Scientist: This site on the divalent-cation tolerance protein CutA mixes aromatic rings with acidic side chains and exposed backbone. How can an antibody cover the rings while giving the polar groups partners?

The target is: MTDQPDICEVVITAPDEAWLLAFTRQLVERRLAACGHHASIRSIYTWQHSIEAHQETRVALHTRAEHVPAIIETTNNQHPYEVPCVIATPIIHANPEYAQWIIDSTNDPT

The starting Fv is: VH: QVQLVQSGAEVKKPGASVKVSCKAFGYISLAPRVHWVRQAPGQGLEWVGWIRPLNGDTNYAQKFQGRVTMTRDTSISTAYMELSRLRSDDTAVYYCARPYERIRSFGIWGQGTMVTVSS VL: DIQMTQSPSSVSASVGDRVTIACRASESIYIFLNWYQQRPGKAPQLLIYATSNLHSGVPSRFSGSGSGTDFTLTINSLQPEDFATYYCQQYFRYTSTFGGGTKLEIK

The two are predicted to dock like this:
Amino acid sequence: MTDQPDICEVVITAPDEAWLLAFTRQLVERRLAACGHHASIRSIYTWQHSIEAHQETRVALHTRAEHVPAIIETTNNQHPYEVPCVIATPIIHANPEYAQWIIDSTNDPT
Amino acid sequence: QVQLVQSGAEVKKPGASVKVSCKAFGYISLAPRVHWVRQAPGQGLEWVGWIRPLNGDTNYAQKFQGRVTMTRDTSISTAYMELSRLRSDDTAVYYCARPYERIRSFGIWGQGTMVTVSS
Amino acid sequence: DIQMTQSPSSVSASVGDRVTIACRASESIYIFLNWYQQRPGKAPQLLIYATSNLHSGVPSRFSGSGSGTDFTLTINSLQPEDFATYYCQQYFRYTSTFGGGTKLEIK
């Protein structure tokens, strides 16, 4: 039985890839996230009273659950959307070395 | 269909305070922030700050820090901006503005409230 | 603070003309720039969000472009209702600033 911090995946979407890459770099530099996996996506949602498809970008971050409140606050304050997607899902199991790497990479965040 | 209606014009003396209201009508989400923007006569737009209706968090432009207080009453869909220690250069039209849905833009504006500061 | 420099401060033009208005940011704001139109005595109205996206109901003669620090608003084939003042606005991070405005007058 290991006494390890809980880890999670945090998803953030944004309209601009360059911005989201720079935002991910900030979070990693501050040790709020261990990494971010980026993808281009197509999103469907209601926009201006109609359902529309849009091109967006998405990052999946790996971090500690205890850092999620700071990530949400940073996202709400800096994100180009007024109501951004920033959601966390628990990682219930991971290979132990990767889980340890997430923890080691997110120690003493700034 | 969403409308922002502001309180009426005010005339104040230097040193007084003014409180402007901004009431939302129609269907509107409480998630977006409410912003305040002012415009002195013949001048451009100047951002004052924002308030989050859901929790009351605020952020003010540095120029107004210490003199502005933004509040809200979600039960009547109303935001407020109070500016204290008024000076003659605070004479301006004060607007409230909100994003339309999820975009950080001012798609919905109040009609403006003229505040005149004169001795 | 991010400073927004808007030029020209005014322009005189005729109906049917093409007008270009520039906005420059003091540091990169990526694409996080909006454009507003303000008619005399009225509140501003959103024209363009995120550099190039027309707000609902805005005629296609309006267009926006740019990225980073340099942005433009273009109005093709001016109409009488287009004579107004135009503002750019940055919304990068959690503060905001406006450009100084461009007054578009009928010649």
């Amino acid at each position: 039985m290991t006494d390890q911090p809980d880890i999670c995946e945090v998803v953030i979407t944004a309209p601009d890839e360059a911005w989201l890459l720079a935002f991910t770099r900030q979070l990693v530099e501050r040790r709020l996230a261990a990494c971010g996996h980026h993808a281009s996506i197509r999103s469907i949602y209601t926009w201006q009273h109609s359902i529309e498809a849009h091109q967006e970008t998405r990052v999946a971050l790996h971090t500690r659950a205890e850092h999620v409140p700071a990530i949400i606050e940073t996202t709400n304050n800096q994100h180009p959307y007024e109501v951004p997607c920033v959601i966390a899902t628990p990682i219930i199991h991971a290979n132990p070395e990767y889980a340890q790497w997430i923890i080691d990479s997110t120690n003493d965040p700034t | 269909q969403v409308q922002l209606v502001q309180s009426g014009a005010e005339v104040k003396k230097p040193g007084a305070s003014v409180k402007v209201s901004c009431k939302a009508f129609g269907y509107i989400s409480l998630a977006p922030r409410v912003h305040w923007v002012r415009q002195a006569p013949g001048q451009g737009l100047e951002w004052v700050g924002w308030i989050r209706p859901l929790n009351g968090d605020t952020n003010y432009a540095q120029k107004f820090q210490g003199r502005v207080t933004m509040t809200r009453d979600t039960s009547i869909s109303t935001a407020y901006m109070e500016l204290s220690r008024l000076r003659s250069d605070d004479t301006a039209v004060y607007y409230c503005a909100r994003p339309y849905e999820r975009i950080r833009s001012f798609g919905i504006w109040g009609q403006g409230t003229m505040v005149t500061v004169s001795s | 603070d991010i400073q927004m420099t808007q030029s020209p401060s005014s322009v005189s033009a005729s109906v049917g003309d093409r007008v270009t208005i520039a906005c420059r940011a003091s540091e990169s704001i990526y694409i996080f720039l909006n454009w507003y139109q303000q008619r005399p005595g009225k509140a501003p109205q959103l024209l363009i969000y995120a550099t190039s996206n027309l707000h609902s109901g805005v005629p296609s003669r309006f267009s926006g472009s740019g990225s980073g620090t340099d942005f433009t608003l273009t109005i093709n084939s001016l109409q009488p209702e287009d004579f107004a003042t135009y503002y750019c606005q940055q919304y990068f991070r959690y503060t905001s600033t406006f450009g100084g405005g461009t007054k578009l007058e009928i010649k």

Colleague: We can compare replacements against the template, meaning the best design so far. Structures and effects alike are computed rather than measured, with each effect resting on how a structure prediction model rates the interface. Numbering is sequential along each chain and follows no antibody scheme.

Scientist: What does light-chain F92L do in CDR-L3?

Colleague: It is predicted to be tolerated, and the template stays unchanged. Phenylalanine rests against target Trp19, whereas leucine only grazes that residue and target Gln78. The ring contact seems dispensable here.

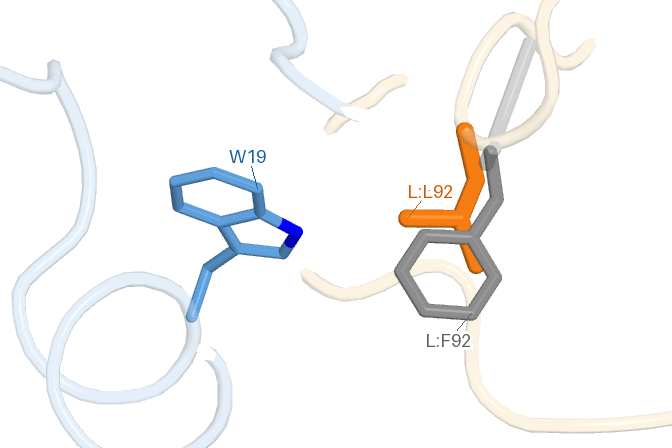
Light-chain F92L beside target Trp19, with the old side chain gray, the new one orange and the target blue. Throughout, dashed lines are the polar contacts of just the one model drawn; the text goes by what most predictions agree on, which may be fewer bonds.

Scientist: And heavy-chain P32V, in CDR-H1?

Colleague: That design is predicted to bind more tightly and becomes the template. Both residues lie against target Glu82, but their neighbors shift. Heavy-chain Arg33 gains hydrogen bonds to the target backbone at Asn76 and Glu82, and heavy-chain Tyr100 gains a backbone hydrogen bond to target Trp47, while some packing elsewhere is lost. Removing proline's constraint may let the loop settle differently.

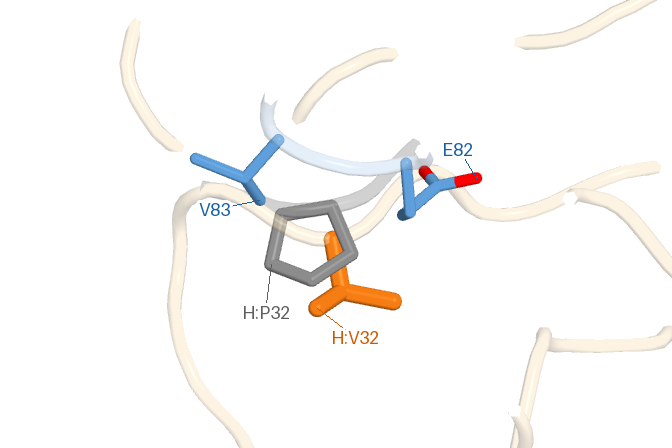
Heavy-chain P32V with target Glu82 and Val83.

Scientist: What about heavy-chain P99I, in CDR-H3?

Colleague: This replacement is predicted to be damaging. Isoleucine touches target Glu82 as proline does, but heavy-chain Arg33 loses both new hydrogen bonds. Extra bulk may disturb the arrangement around the glutamate.

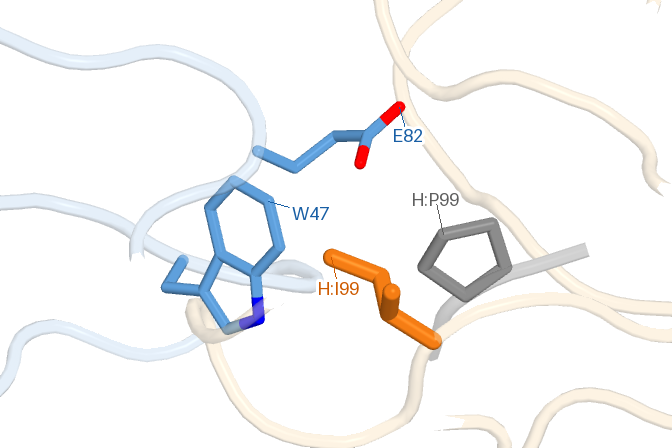
Heavy-chain P99I with target Trp47 and Glu82.

Scientist: How do light-chain F32W and Y94S fare together?

Colleague: Predicted binding is about the same, so neither is kept. In CDR-L1, tryptophan retains phenylalanine's contacts with target Trp19 and Pro80 but loses Pro15 and Asp16. In CDR-L3, serine gives up tyrosine's contacts with target Gln78 and forms a backbone hydrogen bond with target Asn77. The effects could be small or could cancel.

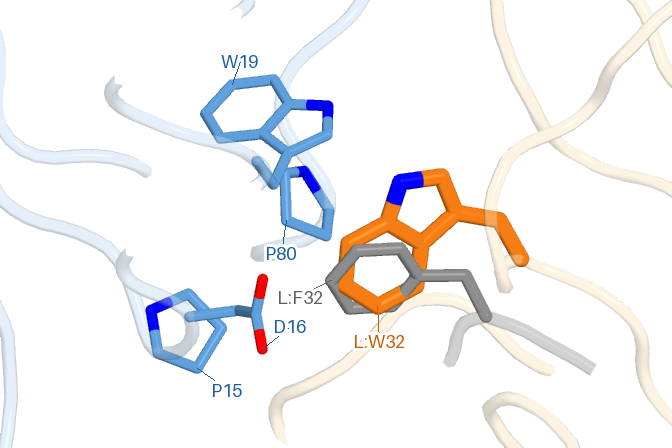
Light-chain F32W with target Pro15, Asp16, Trp19 and Pro80.

Scientist: And heavy-chain R52Y with P99H?

Colleague: The pair is predicted to bind more weakly. In CDR-H2, arginine's glancing contacts disappear with tyrosine. Histidine adds a hydrogen bond to target Glu82, which also gains a salt bridge from heavy-chain Arg104. However, heavy-chain Arg33 loses two bonds to the target backbone, and heavy-chain Arg102 loses one to target Tyr45. Those losses may outweigh the gains, though neither replacement can be singled out.

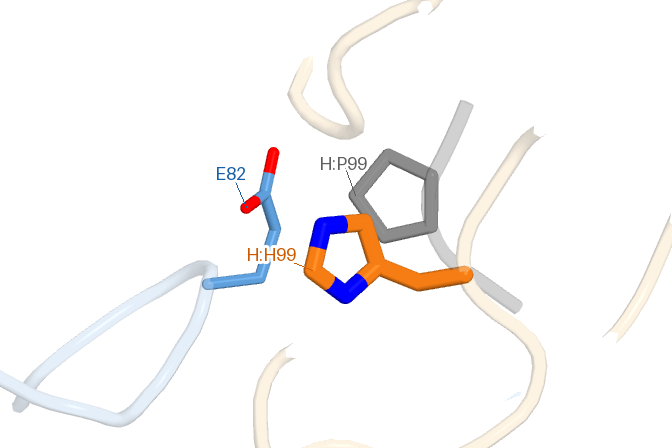
Heavy-chain P99H with target Glu82.

Scientist: What happens with heavy-chain V32N and light-chain Y94Q?

Colleague: Together they are predicted to be damaging. Asparagine still meets target Glu82, while glutamine trades tyrosine's hydrogen bond to target Gln78 for one to Asn77. Heavy-chain Arg33 again loses those two bonds, and heavy-chain Ile103 leaves target Pro15. New packing elsewhere apparently fails to compensate.

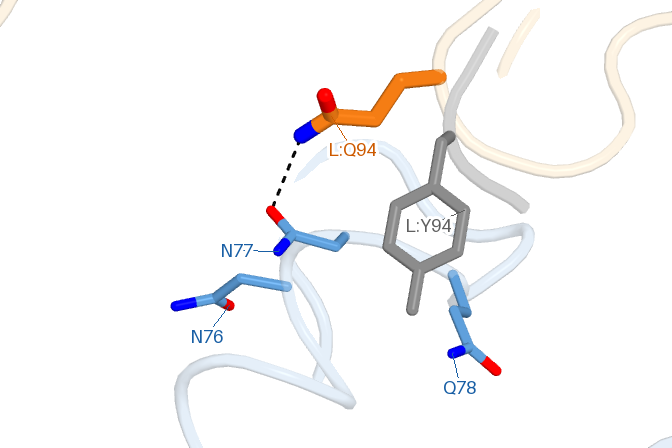
Light-chain Y94Q with target Asn76, Asn77 and Gln78.

Scientist: And heavy-chain P99S with light-chain Y94N?

Colleague: This combination is predicted to be advantageous, and both enter the template. Serine hydrogen-bonds to target Glu82, where proline only made packing contact. Asparagine leaves target Gln78 but bonds to target Asn77 through both backbone and side chain. Short polar residues may fit these partners without crowding, although their separate contributions are unknown. The gain comes despite heavy-chain Arg33 losing its bond to target Asn76.

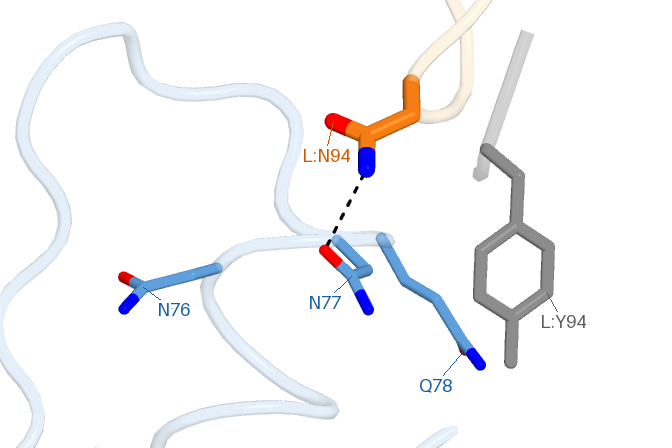
Light-chain Y94N with target Asn76, Asn77 and Gln78.

Scientist: What does light-chain Y30R do in CDR-L1?

Colleague: The design is predicted to bind more weakly. Tyrosine spans Ala18, Trp19 and Ala22 on a target helix, while arginine keeps only Trp19, and two hydrogen bonds elsewhere disappear. A broad ring probably covers this nonpolar patch better than a flexible side chain.

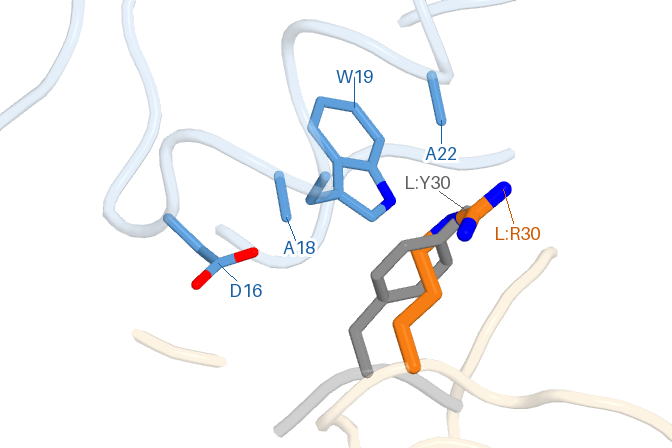
Light-chain Y30R with target Asp16, Ala18, Trp19 and Ala22.

Scientist: How about heavy-chain I28T with I103F?

Colleague: Weaker binding is predicted. Threonine in CDR-H1 loses a faint contact with target Gln48, and phenylalanine in CDR-H3 meets target Pro15 and Tyr81 just as isoleucine does. The contacts offer no clear explanation.

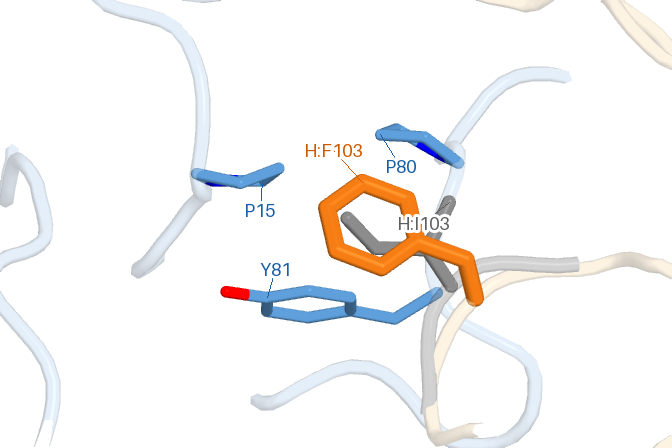
Heavy-chain I103F with target Pro15, Pro80 and Tyr81.

Scientist: And heavy-chain R104K, in CDR-H3?

Colleague: It is predicted to bind more tightly and is carried forward. Arginine's side chain bonds to the target backbone at Asn76, His79 and Tyr81. Lysine keeps only the His79 bond of those three, preserves the backbone pairing with target Pro80, and adds packing against target Glu82. Light-chain Phe92 and Arg93 also gain contacts. The slimmer cation may let the surrounding loops fit better, even with fewer hydrogen bonds.

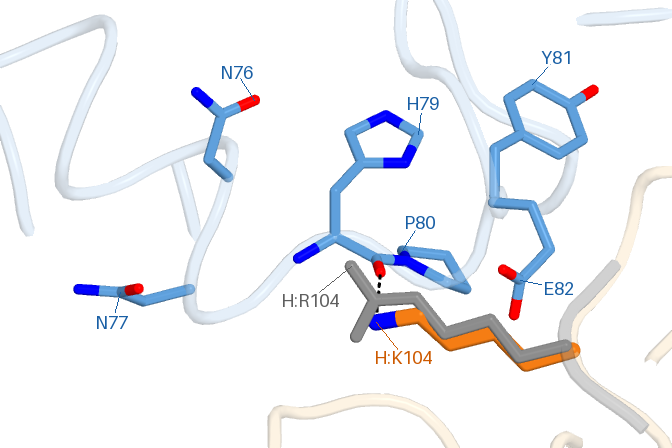
Heavy-chain R104K with target Asn76, His79, Pro80, Tyr81 and Glu82.

Scientist: What about heavy-chain R102W, in the same loop?

Colleague: That is predicted to be damaging. Arginine lies against target Tyr45, Trp47 and Tyr81 while forming a salt bridge with target Glu56. Tryptophan keeps those ring contacts and adds target His54, but it has no charge to offer the glutamate. The missing salt bridge is the likely cost.

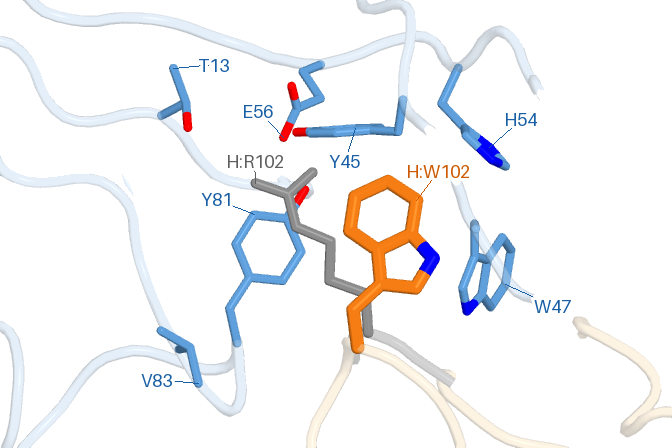
Heavy-chain R102W with target Tyr45, Trp47, His54, Glu56 and Tyr81.

Scientist: How does heavy-chain V32I compare?

Colleague: It is predicted to be tolerated, with no clear gain, so valine stays. In this template valine touches target Trp47 and Glu82. Isoleucine keeps only Trp47, while heavy-chain Tyr100 adds a backbone hydrogen bond to target Gln48. Either branched nonpolar residue seems to fit.

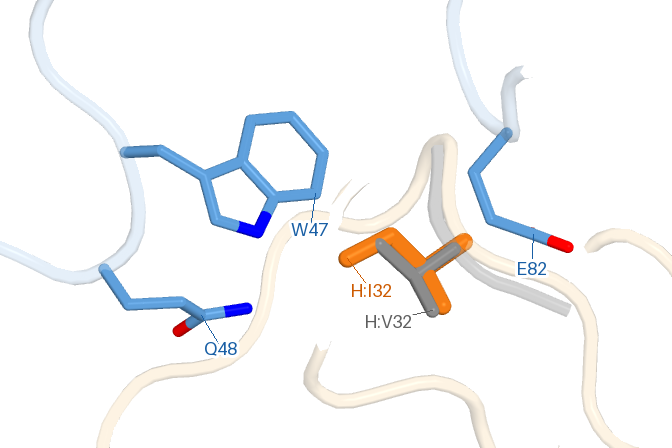
Heavy-chain V32I with target Trp47, Gln48 and Glu82.

Scientist: And heavy-chain R102Y with light-chain Y91A?

Colleague: This design is predicted to bind more weakly. The new tyrosine hydrogen-bonds to target His54 but loses arginine's contact with target Tyr45 and its salt bridge to Glu56. Alanine in CDR-L3 removes a marginal contact with target Glu82. The lost charge may matter again, though the light-chain replacement could contribute.

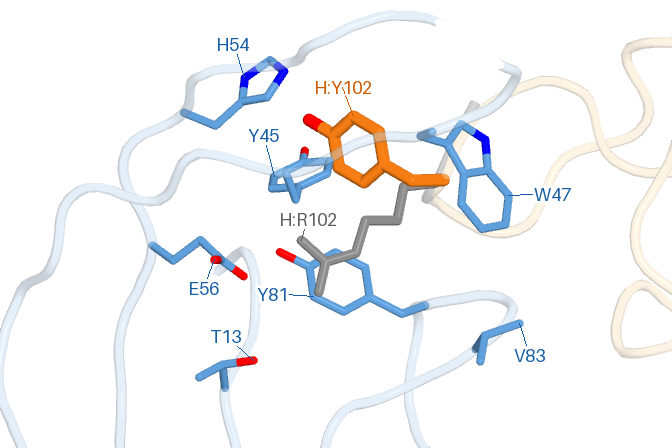
Heavy-chain R102Y with target Tyr45, Trp47, His54, Glu56 and Tyr81.

Scientist: What of heavy-chain I28D with R102F?

Colleague: The pair is predicted to be damaging. Aspartate loses isoleucine's slight touch on target Gln48. Phenylalanine keeps the three target rings and adds Val83, but leaves target Glu56 without its salt bridge. This design cannot separate the replacements, yet all three aromatic variants suggest that packing cannot substitute for that charge pair.

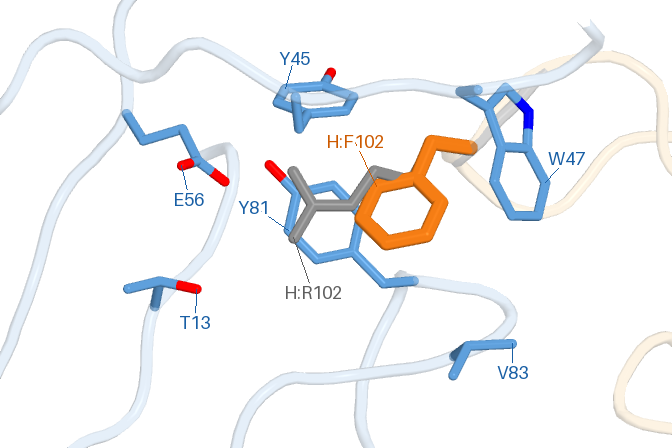
Heavy-chain R102F with target Tyr45, Trp47, Glu56, Tyr81 and Val83.

Scientist: What does light-chain F92R do?

Colleague: With arginine there, the antibody is predicted to bind more weakly. Phenylalanine's contacts with target Trp19 and Pro80 give way to a brush against Gln78. Leucine also loses packing but is tolerated in the starting design, so the trouble may be placing a charge beside this nonpolar surface.

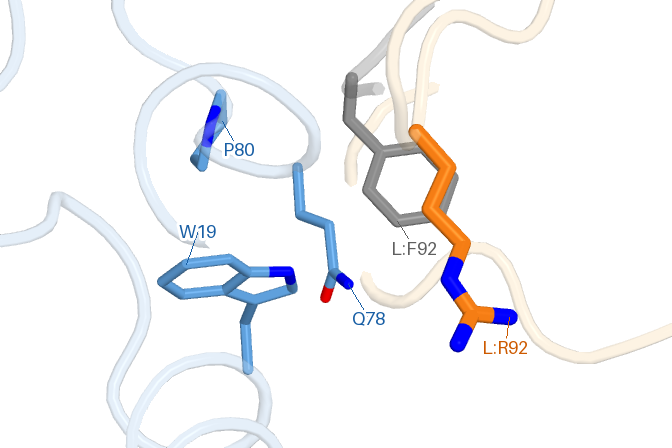
Light-chain F92R with target Trp19, Gln78 and Pro80.

Scientist: And light-chain Y30M?

Colleague: It is predicted to be damaging. Methionine reaches target Ala18 and Trp19 but, unlike tyrosine, misses Ala22. Light-chain Phe32 also loses target Asp16, and light-chain Phe92 loses target Pro80. Taken with the arginine variant, this suggests that the ring's shape matters as well as its hydrophobicity.

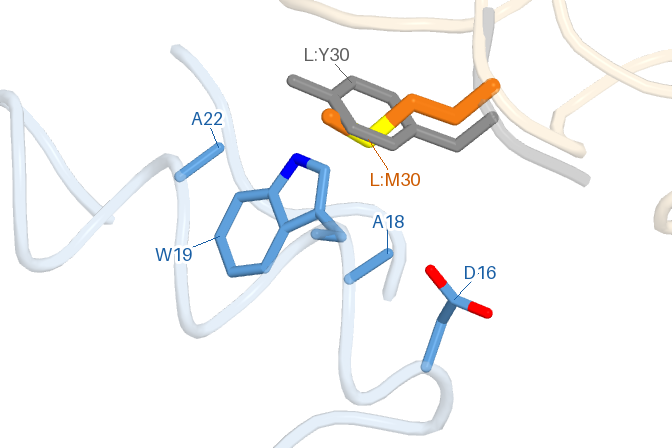
Light-chain Y30M with target Asp16, Ala18, Trp19 and Ala22.

Scientist: Which design ranks highest overall?

Colleague: The one carrying heavy-chain P32V, P99S and R104K with light-chain Y94N. It is predicted to bind far more tightly than the start, and its interface is modelled with confidence.

Its sequence is: VH: QVQLVQSGAEVKKPGASVKVSCKAFGYISLAVRVHWVRQAPGQGLEWVGWIRPLNGDTNYAQKFQGRVTMTRDTSISTAYMELSRLRSDDTAVYYCARSYERIKSFGIWGQGTMVTVSS VL: DIQMTQSPSSVSASVGDRVTIACRASESIYIFLNWYQQRPGKAPQLLIYATSNLHSGVPSRFSGSGSGTDFTLTINSLQPEDFATYYCQQYFRNTSTFGGGTKLEIK

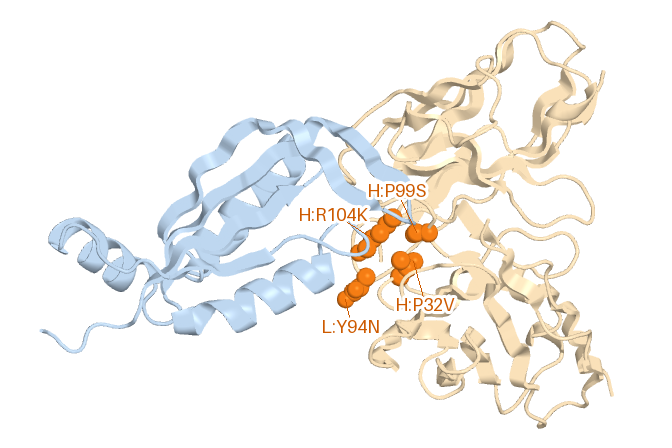
The whole final complex, with the target pale blue, the antibody pale orange and side chains that differ from the start as orange spheres.

Scientist: So what does this target want from a binder?

Colleague: The predictions favor a heavy chain that pairs with the target's acids while covering its rings. Heavy-chain Arg102 does both, reaching target Glu56 alongside Tyr45, Trp47 and Tyr81. Around target Glu82, they favor a salt bridge from heavy-chain Arg33, a branched nonpolar residue nearby at heavy-chain 32, and lysine at heavy-chain 104. Serine at heavy-chain 99 and asparagine at light-chain 94 are favored as a pair, bonding to target Glu82 and Asn77 respectively.

The light chain covers the patch around target Trp19 with its own Tyr30, Phe32 and a nonpolar residue at position 92. The predictions argue against arginine at light-chain 30 or 92, methionine at light-chain 30, bulky residues at heavy-chain 99, and trading the charge of heavy-chain Arg102 for an aromatic ring.